Substitutions in a minibinder against a VapC family toxin

The starting design was a 65-residue helical minibinder against a type II toxin-antitoxin system VapC family toxin from an Alphaproteobacteria bacterium. All structures and binding changes described here are computational predictions, not experimental observations.

Target sequence: MRLLIDSHAFLWWSEASAALGATARTAIANPTSEILVSVAGLWELTIKQSLGRLSLPDDLEVMMANQGFSVLPITFVHLRQLGTLPRRNHRDPFDRMMIAQALAEGIPIATGDPIFAAYGVQIIW

Starting binder: VRGEASYEEAKREAAERIRRELTPREARVAMGAFFAELEATGLRDDERSLRRLARRIIEEMRRLR

Backbone model:
């Protein structure tokens, strides 16, 4: 299956953290899964790193390659979907983009943030 | 209770070794096994045990090549 993972799930998988949900863990470990990391999530991680709030053992590109993860680029289809999202509570722009991408692609996301389900995204955790 | 920072660093080091020594496809399977052993034992809580677990998983993956 194709599975989008958010920036926290990416980090927690990379660190073997118990904070990663058990169902997400199983889905990511499955060799038949296509694991997608949004450019929006990578952008968020890059900002945190530049602010000194995050220390990574390698460049993000290397970490992605070493785990067999694919980058999900932002397309105009995703941007159109983003423009349709309700403005209920001016949420984090990275989350809103990943919500839009999950909806547009028709795929679930591995995230511990229940807000994704409020937009109709299927969560795996 | 053991040093939590030292244990977490050892987990991170073990995960990095798995990724470094295996192909990307092998590493995801191996990481899943690593997670499963950590969950199943719950109480394997020292740095030396973590390193031995990672080594065992890497050796097993290579044997399957």
């Amino acid at each position: 299956m194709r599975l989008l993972i958010d920036s926290h799930a990416f980090l927690w998988w990379s660190e073997a953290s118990a904070a990663l949900g058990a169902t997400a863990r199983t889905a990511i470990a499955n060799p038949t899964s296509e694991i997608l990391v949004s450019v929006a999530g990578l952008w968020e991680l890059t900002i945190k790193q530049s602010l000194g709030r995050l220390s990574l053992p390698d460049d993000l590109e290397v970490m992605m390659a070493n785990q067999g993860f694919s980058v999900l680029p932002i397309t105009f289809v995703h941007l159109r979907q983003l423009g349709t999202l309700p403005r209920r509570n001016h949420r984090d722009p990275f989350d809103r983009m990943m919500i839009a991408q999950a909806l547009a692609e028709g795929i679930p996301i591995a995230t511990g943030d229940p807000i994704f389900a409020a937009y109709g995204v299927q969560i795996i955790w | 209770v053991r040093g939590e920072a030292s244990y977490e660093e050892a987990k991170r080091e073990a995960a990095e070794r798995i990724r470094r020594e295996l192909t990307p496809r092998e590493a995801r399977v191996a990481m899943g096994a690593f997670f499963a052993e950590l969950e199943a034992t719950g109480l394997r809580d020292d740095e030396r045990s973590l390193r031995r677990l990672a080594r065992r998983i890497i050796e097993e993956m290579r044997r399957l090549r």

The binder sat mainly on its second helix. From there, Arg28 reached the backbone of target Ile28, Asn30, Ser33 and Gly68, while Met31, Phe34 and Phe35 covered a patch around target Trp13 and Ala16. Binder Glu39 formed a salt bridge with target Arg25. From the first helix, Lys11 and Arg19 hydrogen-bonded to the backbone of target Ala16 and Ser14, respectively. Each variant was made from, and compared with, the best design so far, called the baseline.

1. The first substitution was Thr41 to Gly, at a binder loop position with no steady target contact. The variant outperformed the starting design in silico and became the baseline. Glycine did not engage the target either, so the contacts do not explain the gain, though its backbone freedom may have eased the turn after helix 2.

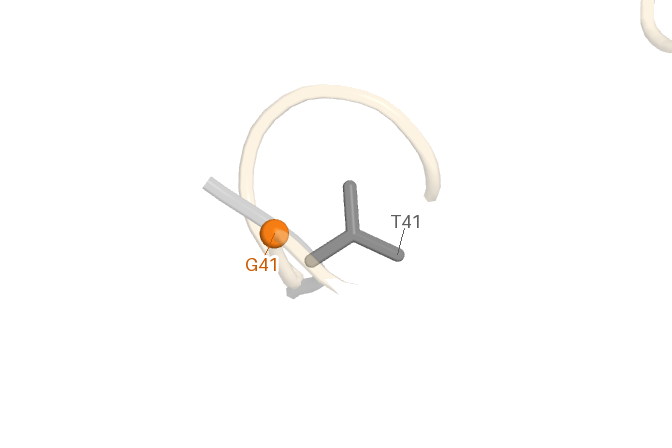
Thr41 to Gly, with the old side chain gray and the new one orange; target residues, blue in close-ups, are too distant to appear here. These views use one predicted model apiece and draw its polar contacts as dashes; the text counts only contacts that most of the models share.

2. Binder Ala15 to Ile was paired with Gly32 to Leu. The alanine had only grazed target Ser14, and the glycine target Trp13 and Ala29. In silico, the pair outperformed the baseline by a wide margin, and both were carried forward. Ile15 packed against target Glu15 and Ala16, and Leu32 against target Arg25, Thr26 and Ala29, although binder Arg12 and Glu16 lost their contacts. The larger hydrophobic side chains probably filled gaps at the interface, but their individual shares are unknown.

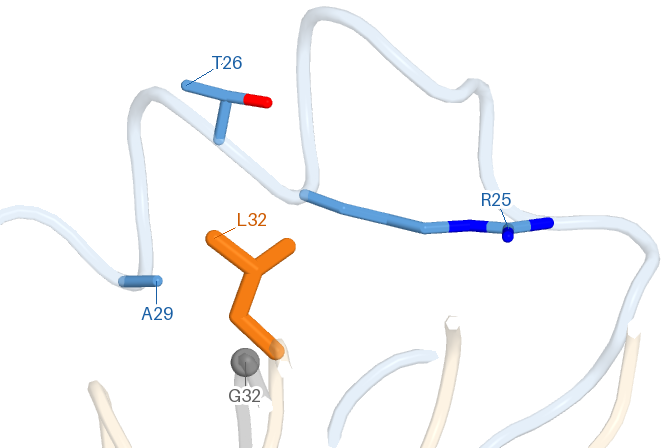
Gly32 to Leu beside target Arg25, Thr26 and Ala29.

3. Val29 to Trp enlarged a helix 2 residue that rested on target Pro31. This variant underperformed in silico and was dropped. Tryptophan reached only the same proline, and binder Arg28 lost its hydrogen bond to the backbone of target Gln67. The bulky ring may have disturbed its neighbor without finding new surface to cover.

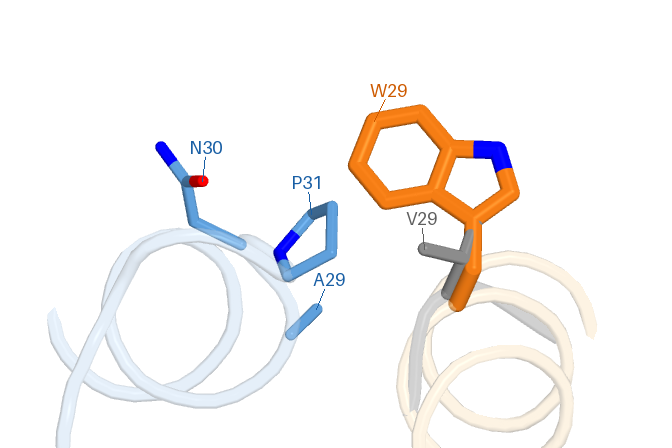
Val29 to Trp with target Ala29, Asn30 and Pro31.

4. In binder helix 3, Ser49 to Asp replaced a residue that made no lasting contact with the target. The result was level with the baseline in silico, so serine stayed. Aspartate also found no target partner, which probably explains why the added charge mattered little.

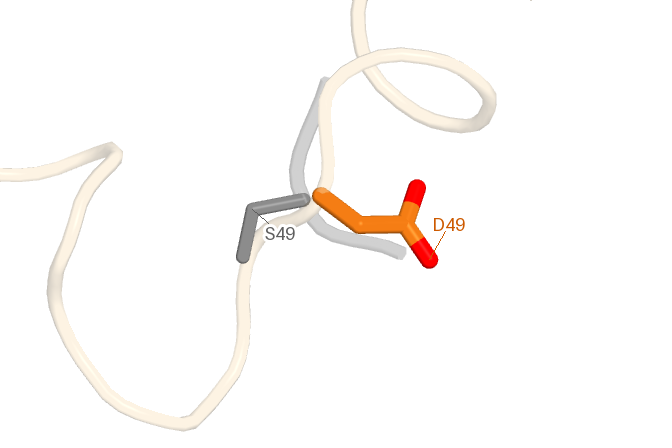
Ser49 to Asp, with no target residue near enough to draw.

5. Lys11 to Ser shortened the binder side chain that hydrogen-bonded to the backbone of target Glu15 and Ala16. It underperformed badly in silico and was not kept. Serine held no stable target contact, presumably because it was too short to reach the carbonyls available to lysine's amino group.

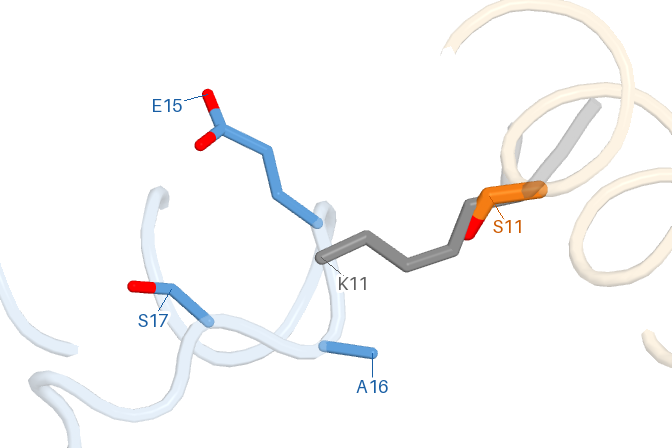
Lys11 to Ser near target Glu15, Ala16 and Ser17.

6. Binder Phe35 to Ile came with Glu39 to Asp. The phenylalanine had lain against target Trp13, Ala16, Leu20 and Arg25, and the glutamate had paired with that same arginine. The baseline stood, as this variant greatly underperformed it in silico. Asp39 kept the salt bridge, and Ile35 kept the ring's partners except target Leu20. A short, beta-branched residue may have suited this helical site poorly, though this variant alone could not separate the two substitutions.

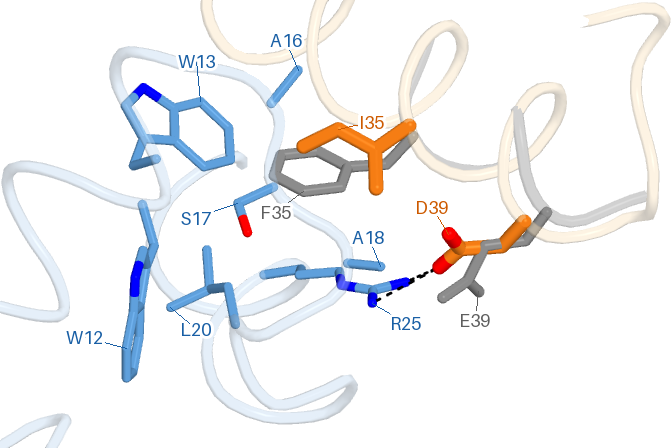
Phe35 to Ile and Glu39 to Asp, with target residues including Trp13, Ala16, Leu20 and Arg25.

7. Arg19 to Asn altered a helix 1 residue that packed against target Ser14 and Gln67, hydrogen-bonding to the former's backbone and to the latter. The variant outperformed the baseline in silico and replaced it. Asn19 still bonded to target Gln67 and now leaned on target Asn66, while binder Arg28 gained target Ile35 and lost its bond to target Gly68. A compact amide plausibly matched this polar patch better than a long, flexible cation.

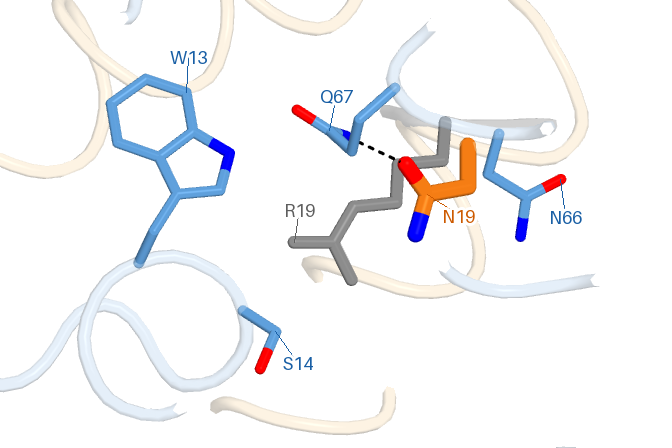
Arg19 to Asn among target Trp13, Ser14, Asn66 and Gln67.

8. Binder Ala27 to Gly and Arg28 to Phe were made together. The alanine had just brushed target Asn66 and Gln67. The arginine had packed against target Trp13, Ile28, Ala29, Ile35, Gln67 and Phe69, and bonded to the backbone of target Ile28, Asn30, Ser33 and Gln67. The combination underperformed severely in silico and was discarded. No reliable binding arrangement emerged. Phenylalanine's side chain cannot donate those hydrogen bonds, and glycine can loosen a helix, so either could have contributed.

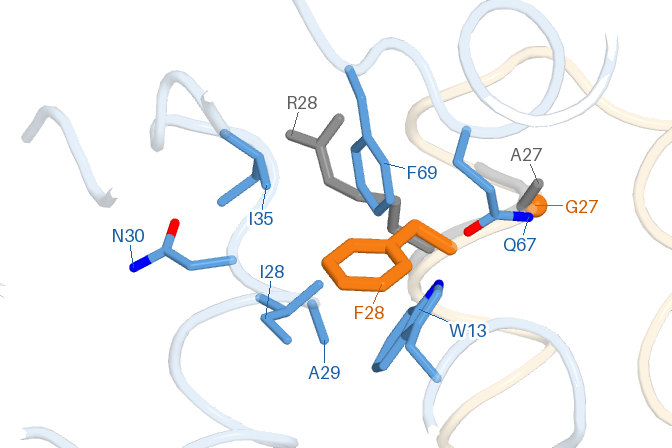
Arg28 to Phe and Ala27 to Gly laid onto the earlier pose, with target residues including Trp13, Ile28, Gln67 and Phe69.

9. Glu39 to Asp, at the salt bridge to target Arg25, was combined with Leu43 to Asn, in a binder loop away from the interface. This variant roughly tied the baseline in silico, and neither substitution was adopted. The salt bridge survived, and Asn43 stayed clear of the target. The shorter acid seemed tolerable, making Ile35 the likelier cause of the loss in variant 6.

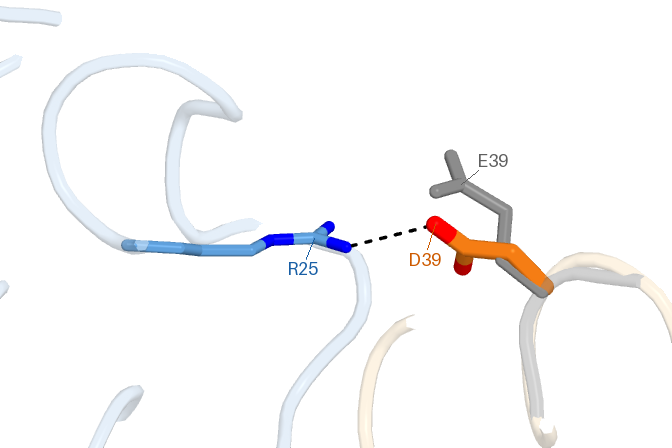
Glu39 to Asp opposite target Arg25.

10. Binder Met31 to Gln was also tried with Glu39 to Asp. The methionine had covered target Trp13 and Ala16, while the glutamate paired with target Arg25. In silico the variant underperformed heavily, leaving the baseline in place. The salt bridge persisted, and Gln31 touched target Trp13 and bonded to its backbone, but no longer reached target Ala16. Binder Arg28 also lost part of its network. Given variant 9, the likelier problem was a polar amide on a hydrophobic patch.

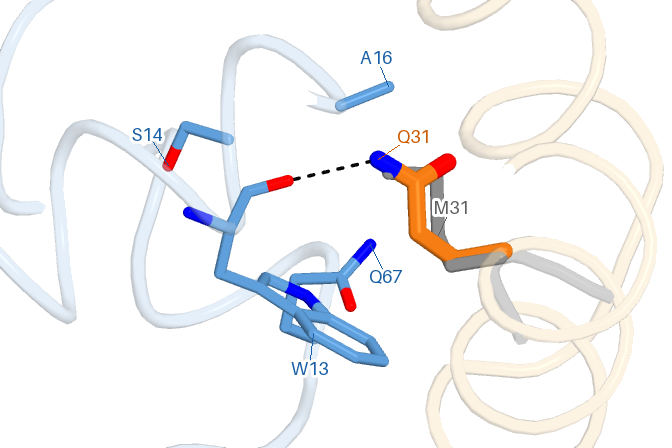
Met31 to Gln with target Trp13, Ser14, Ala16 and Gln67.

11. Arg28 to Asn, made alone, replaced the binder residue that lay against target Trp13 and Phe69 and bonded to the surrounding target backbone. It drastically underperformed in silico and was set aside. The binder could no longer be placed with confidence. Asparagine can donate hydrogen bonds, so arginine's reach and its charged guanidinium group were probably what this site needed.

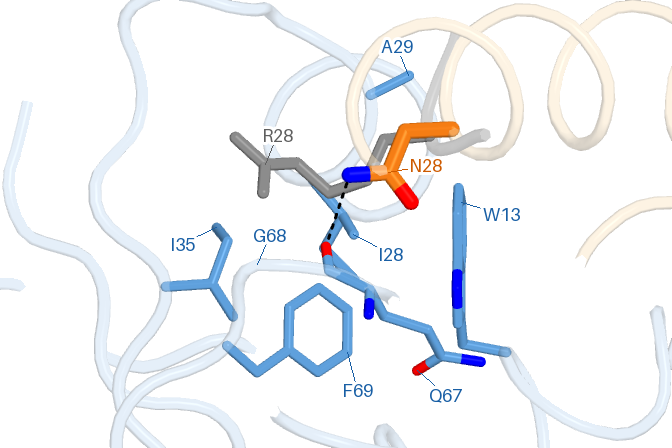
Arg28 to Asn with target residues including Trp13, Ile28, Gln67 and Phe69.

12. Leu38 to Gln changed a helix 2 residue that only skimmed target Ala16. The variant underperformed in silico, so leucine remained. Gln38 gained a hydrogen bond to the backbone of target Ala16, but binder Arg28, Val29 and Leu32 lost packing against target Ile35, Pro31 and Thr26, respectively. The leucine may have helped seat the helix in a way the new bond could not replace.

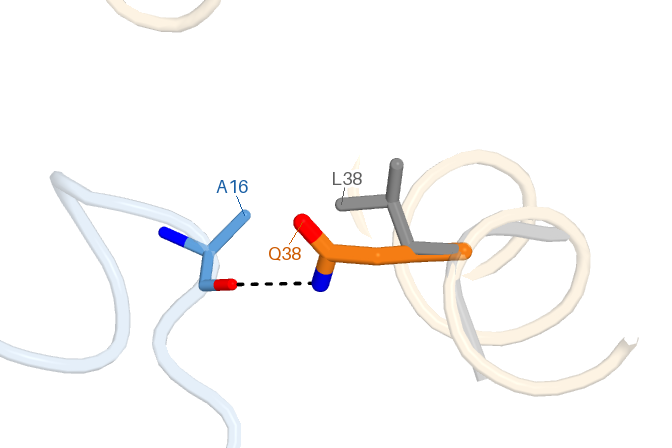
Leu38 to Gln next to target Ala16.

13. Binder Arg28 to Glu was paired with Leu32 to Ile. The arginine had held its network of target backbone bonds, and the leucine had rested on target Arg25, Thr26 and Ala29. Together they underperformed by a large margin in silico and were rejected. The prediction gave no dependable pose. A carboxylate facing backbone carbonyls was probably unfavorable, while the isoleucine's effect could not be separated.

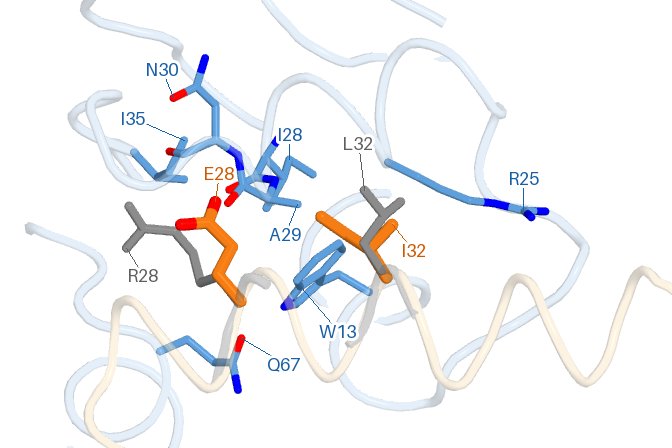
Arg28 to Glu and Leu32 to Ile laid onto the earlier pose, with target residues including Trp13, Arg25, Ile28 and Ala29.

14. Next came binder Lys11 to Tyr with Leu38 to Tyr. In this baseline, the lysine bonded to the backbone of target Glu15, and the leucine lightly touched target Ala16. The variant underperformed sharply in silico and was not retained. Tyr11 packed against target Ala16 and bonded to its backbone, Tyr38 made no steady contact, and binder Leu32 and Phe34 lost target Thr26 and Ala16, respectively. Losing the lysine may have hurt, as in variant 5, but either ring could also have disrupted nearby packing.

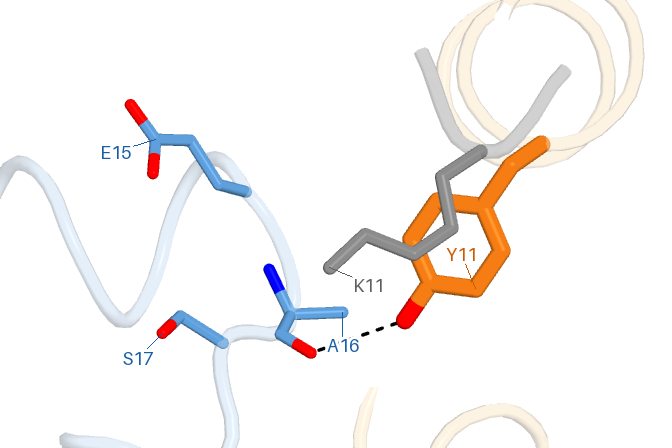
Lys11 to Tyr near target Glu15, Ala16 and Ser17.

15. Arg28 to Ile and Phe34 to Ile replaced the binder's main hydrogen-bond donor to the target backbone and a ring lying on target Ala16. This pair far underperformed the baseline in silico and was dropped. No trustworthy pose was found. Judging from variant 11, losing the arginine could have been enough, so little was learned about position 34.

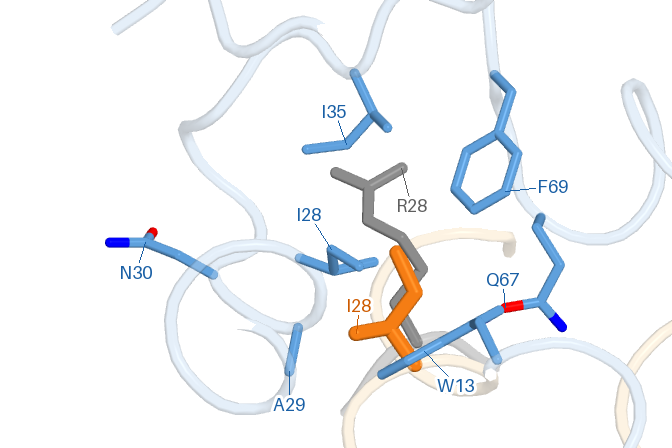
Arg28 to Ile laid onto the earlier pose, with target residues including Trp13, Ile28, Asn30 and Phe69.

16. Leu43 to Asn was then tested alone, at the binder loop site with no regular target partner. It made essentially no difference in silico, and the baseline was unchanged. Asparagine likewise stayed off the target. This suggested that variant 9 had combined two roughly neutral substitutions, with no large effects cancelling out.

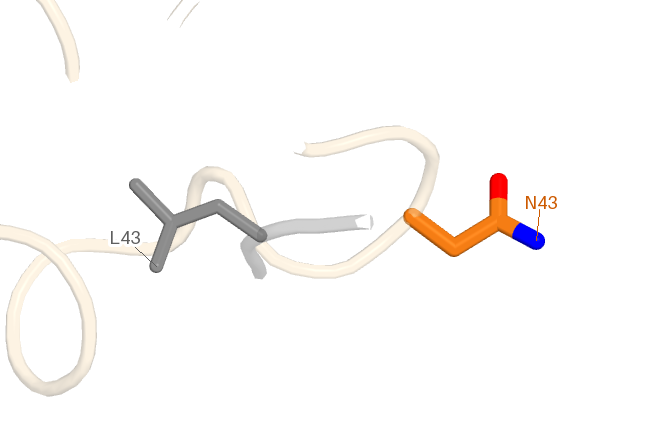
Leu43 to Asn, with the old binder laid onto the new pose and no target residue close enough to show.

17. Asp46 to Ala and Glu47 to Pro fell where the binder loop entered helix 3, and neither original residue steadily touched the target. In silico the variant strongly underperformed, and it was discarded. The new residues made no steady contact either, but the pose shifted and binder Arg28 lost its bond to the backbone of target Asn30. Removing a possible helix-capping aspartate or constraining the backbone with proline might have altered the fold.

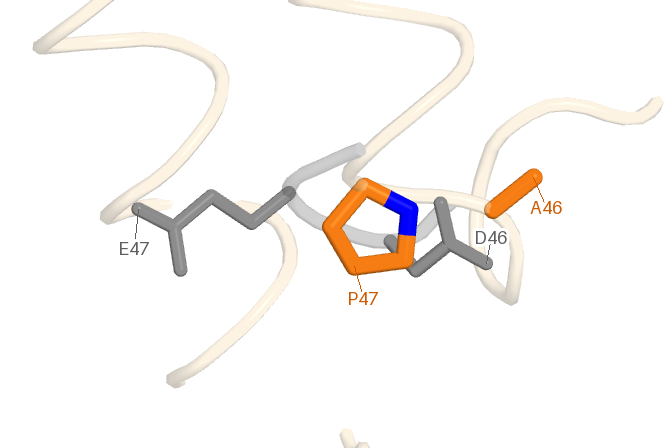
Asp46 to Ala and Glu47 to Pro, with no target residue within drawing distance.

18. Phe35 to Met replaced the binder ring that lay against target Trp13, Ala16, Ser17, Leu20 and Arg25. The variant performed on a par with the baseline in silico, and phenylalanine was kept. Methionine touched target Trp13, Ala16 and Arg25, just as isoleucine had in variant 6. Losing target Leu20 therefore seemed an unlikely explanation for that earlier result, and methionine's flexible, unbranched chain may simply have fitted the helix and the patch better than isoleucine did.

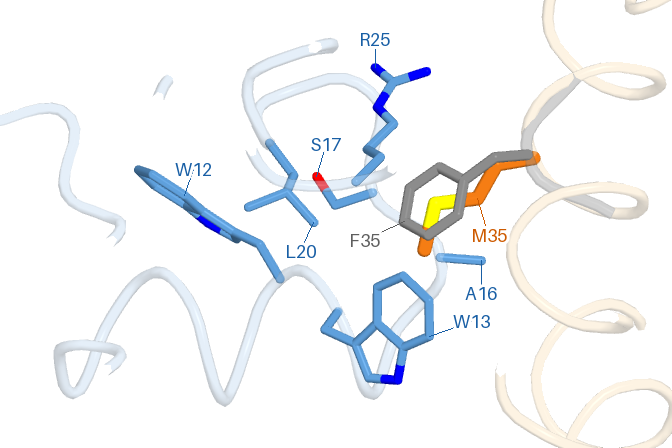
Phe35 to Met with target Trp12, Trp13, Ala16, Ser17, Leu20 and Arg25.

The best design was variant 7, carrying Ala15 to Ile, Arg19 to Asn, Gly32 to Leu and Thr41 to Gly. It far outperformed the starting design in silico, and its interface was predicted with confidence.

Final binder: VRGEASYEEAKREAIERINRELTPREARVAMLAFFAELEAGGLRDDERSLRRLARRIIEEMRRLR

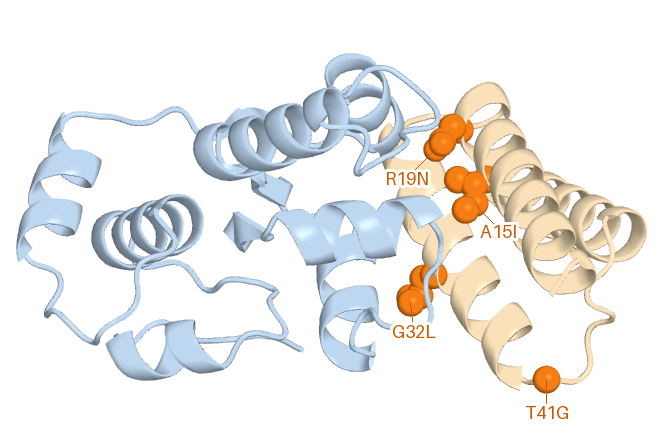
The whole final complex, with the target pale blue, the binder pale orange and the side chains that differ from the start as orange spheres.

Above all, the predictions favored arginine at binder position 28, bonding to the target backbone beside target Trp13 and Phe69. Every variant without it lacked a reliable pose. They also favored hydrophobic cover for target Trp13 and Ala16, from methionine at binder position 31 and phenylalanine or methionine at 35, with Ile15 and Leu32 extending the packing as a pair. Around that core, the preferred binder residues were lysine at 11 to reach the target backbone, a compact amide at 19 for target Asn66 and Gln67, and either acid at 39 for target Arg25. Away from the interface, glycine was favored at 41.

The predictions argued against shortening binder Lys11, placing tryptophan at 29 or glutamine at 38, and probably against a polar residue at 31 or beta-branching at 35. A new hydrogen bond did not make up for lost packing, and the paired substitutions at the start of helix 3 were costly even though neither position touched the target.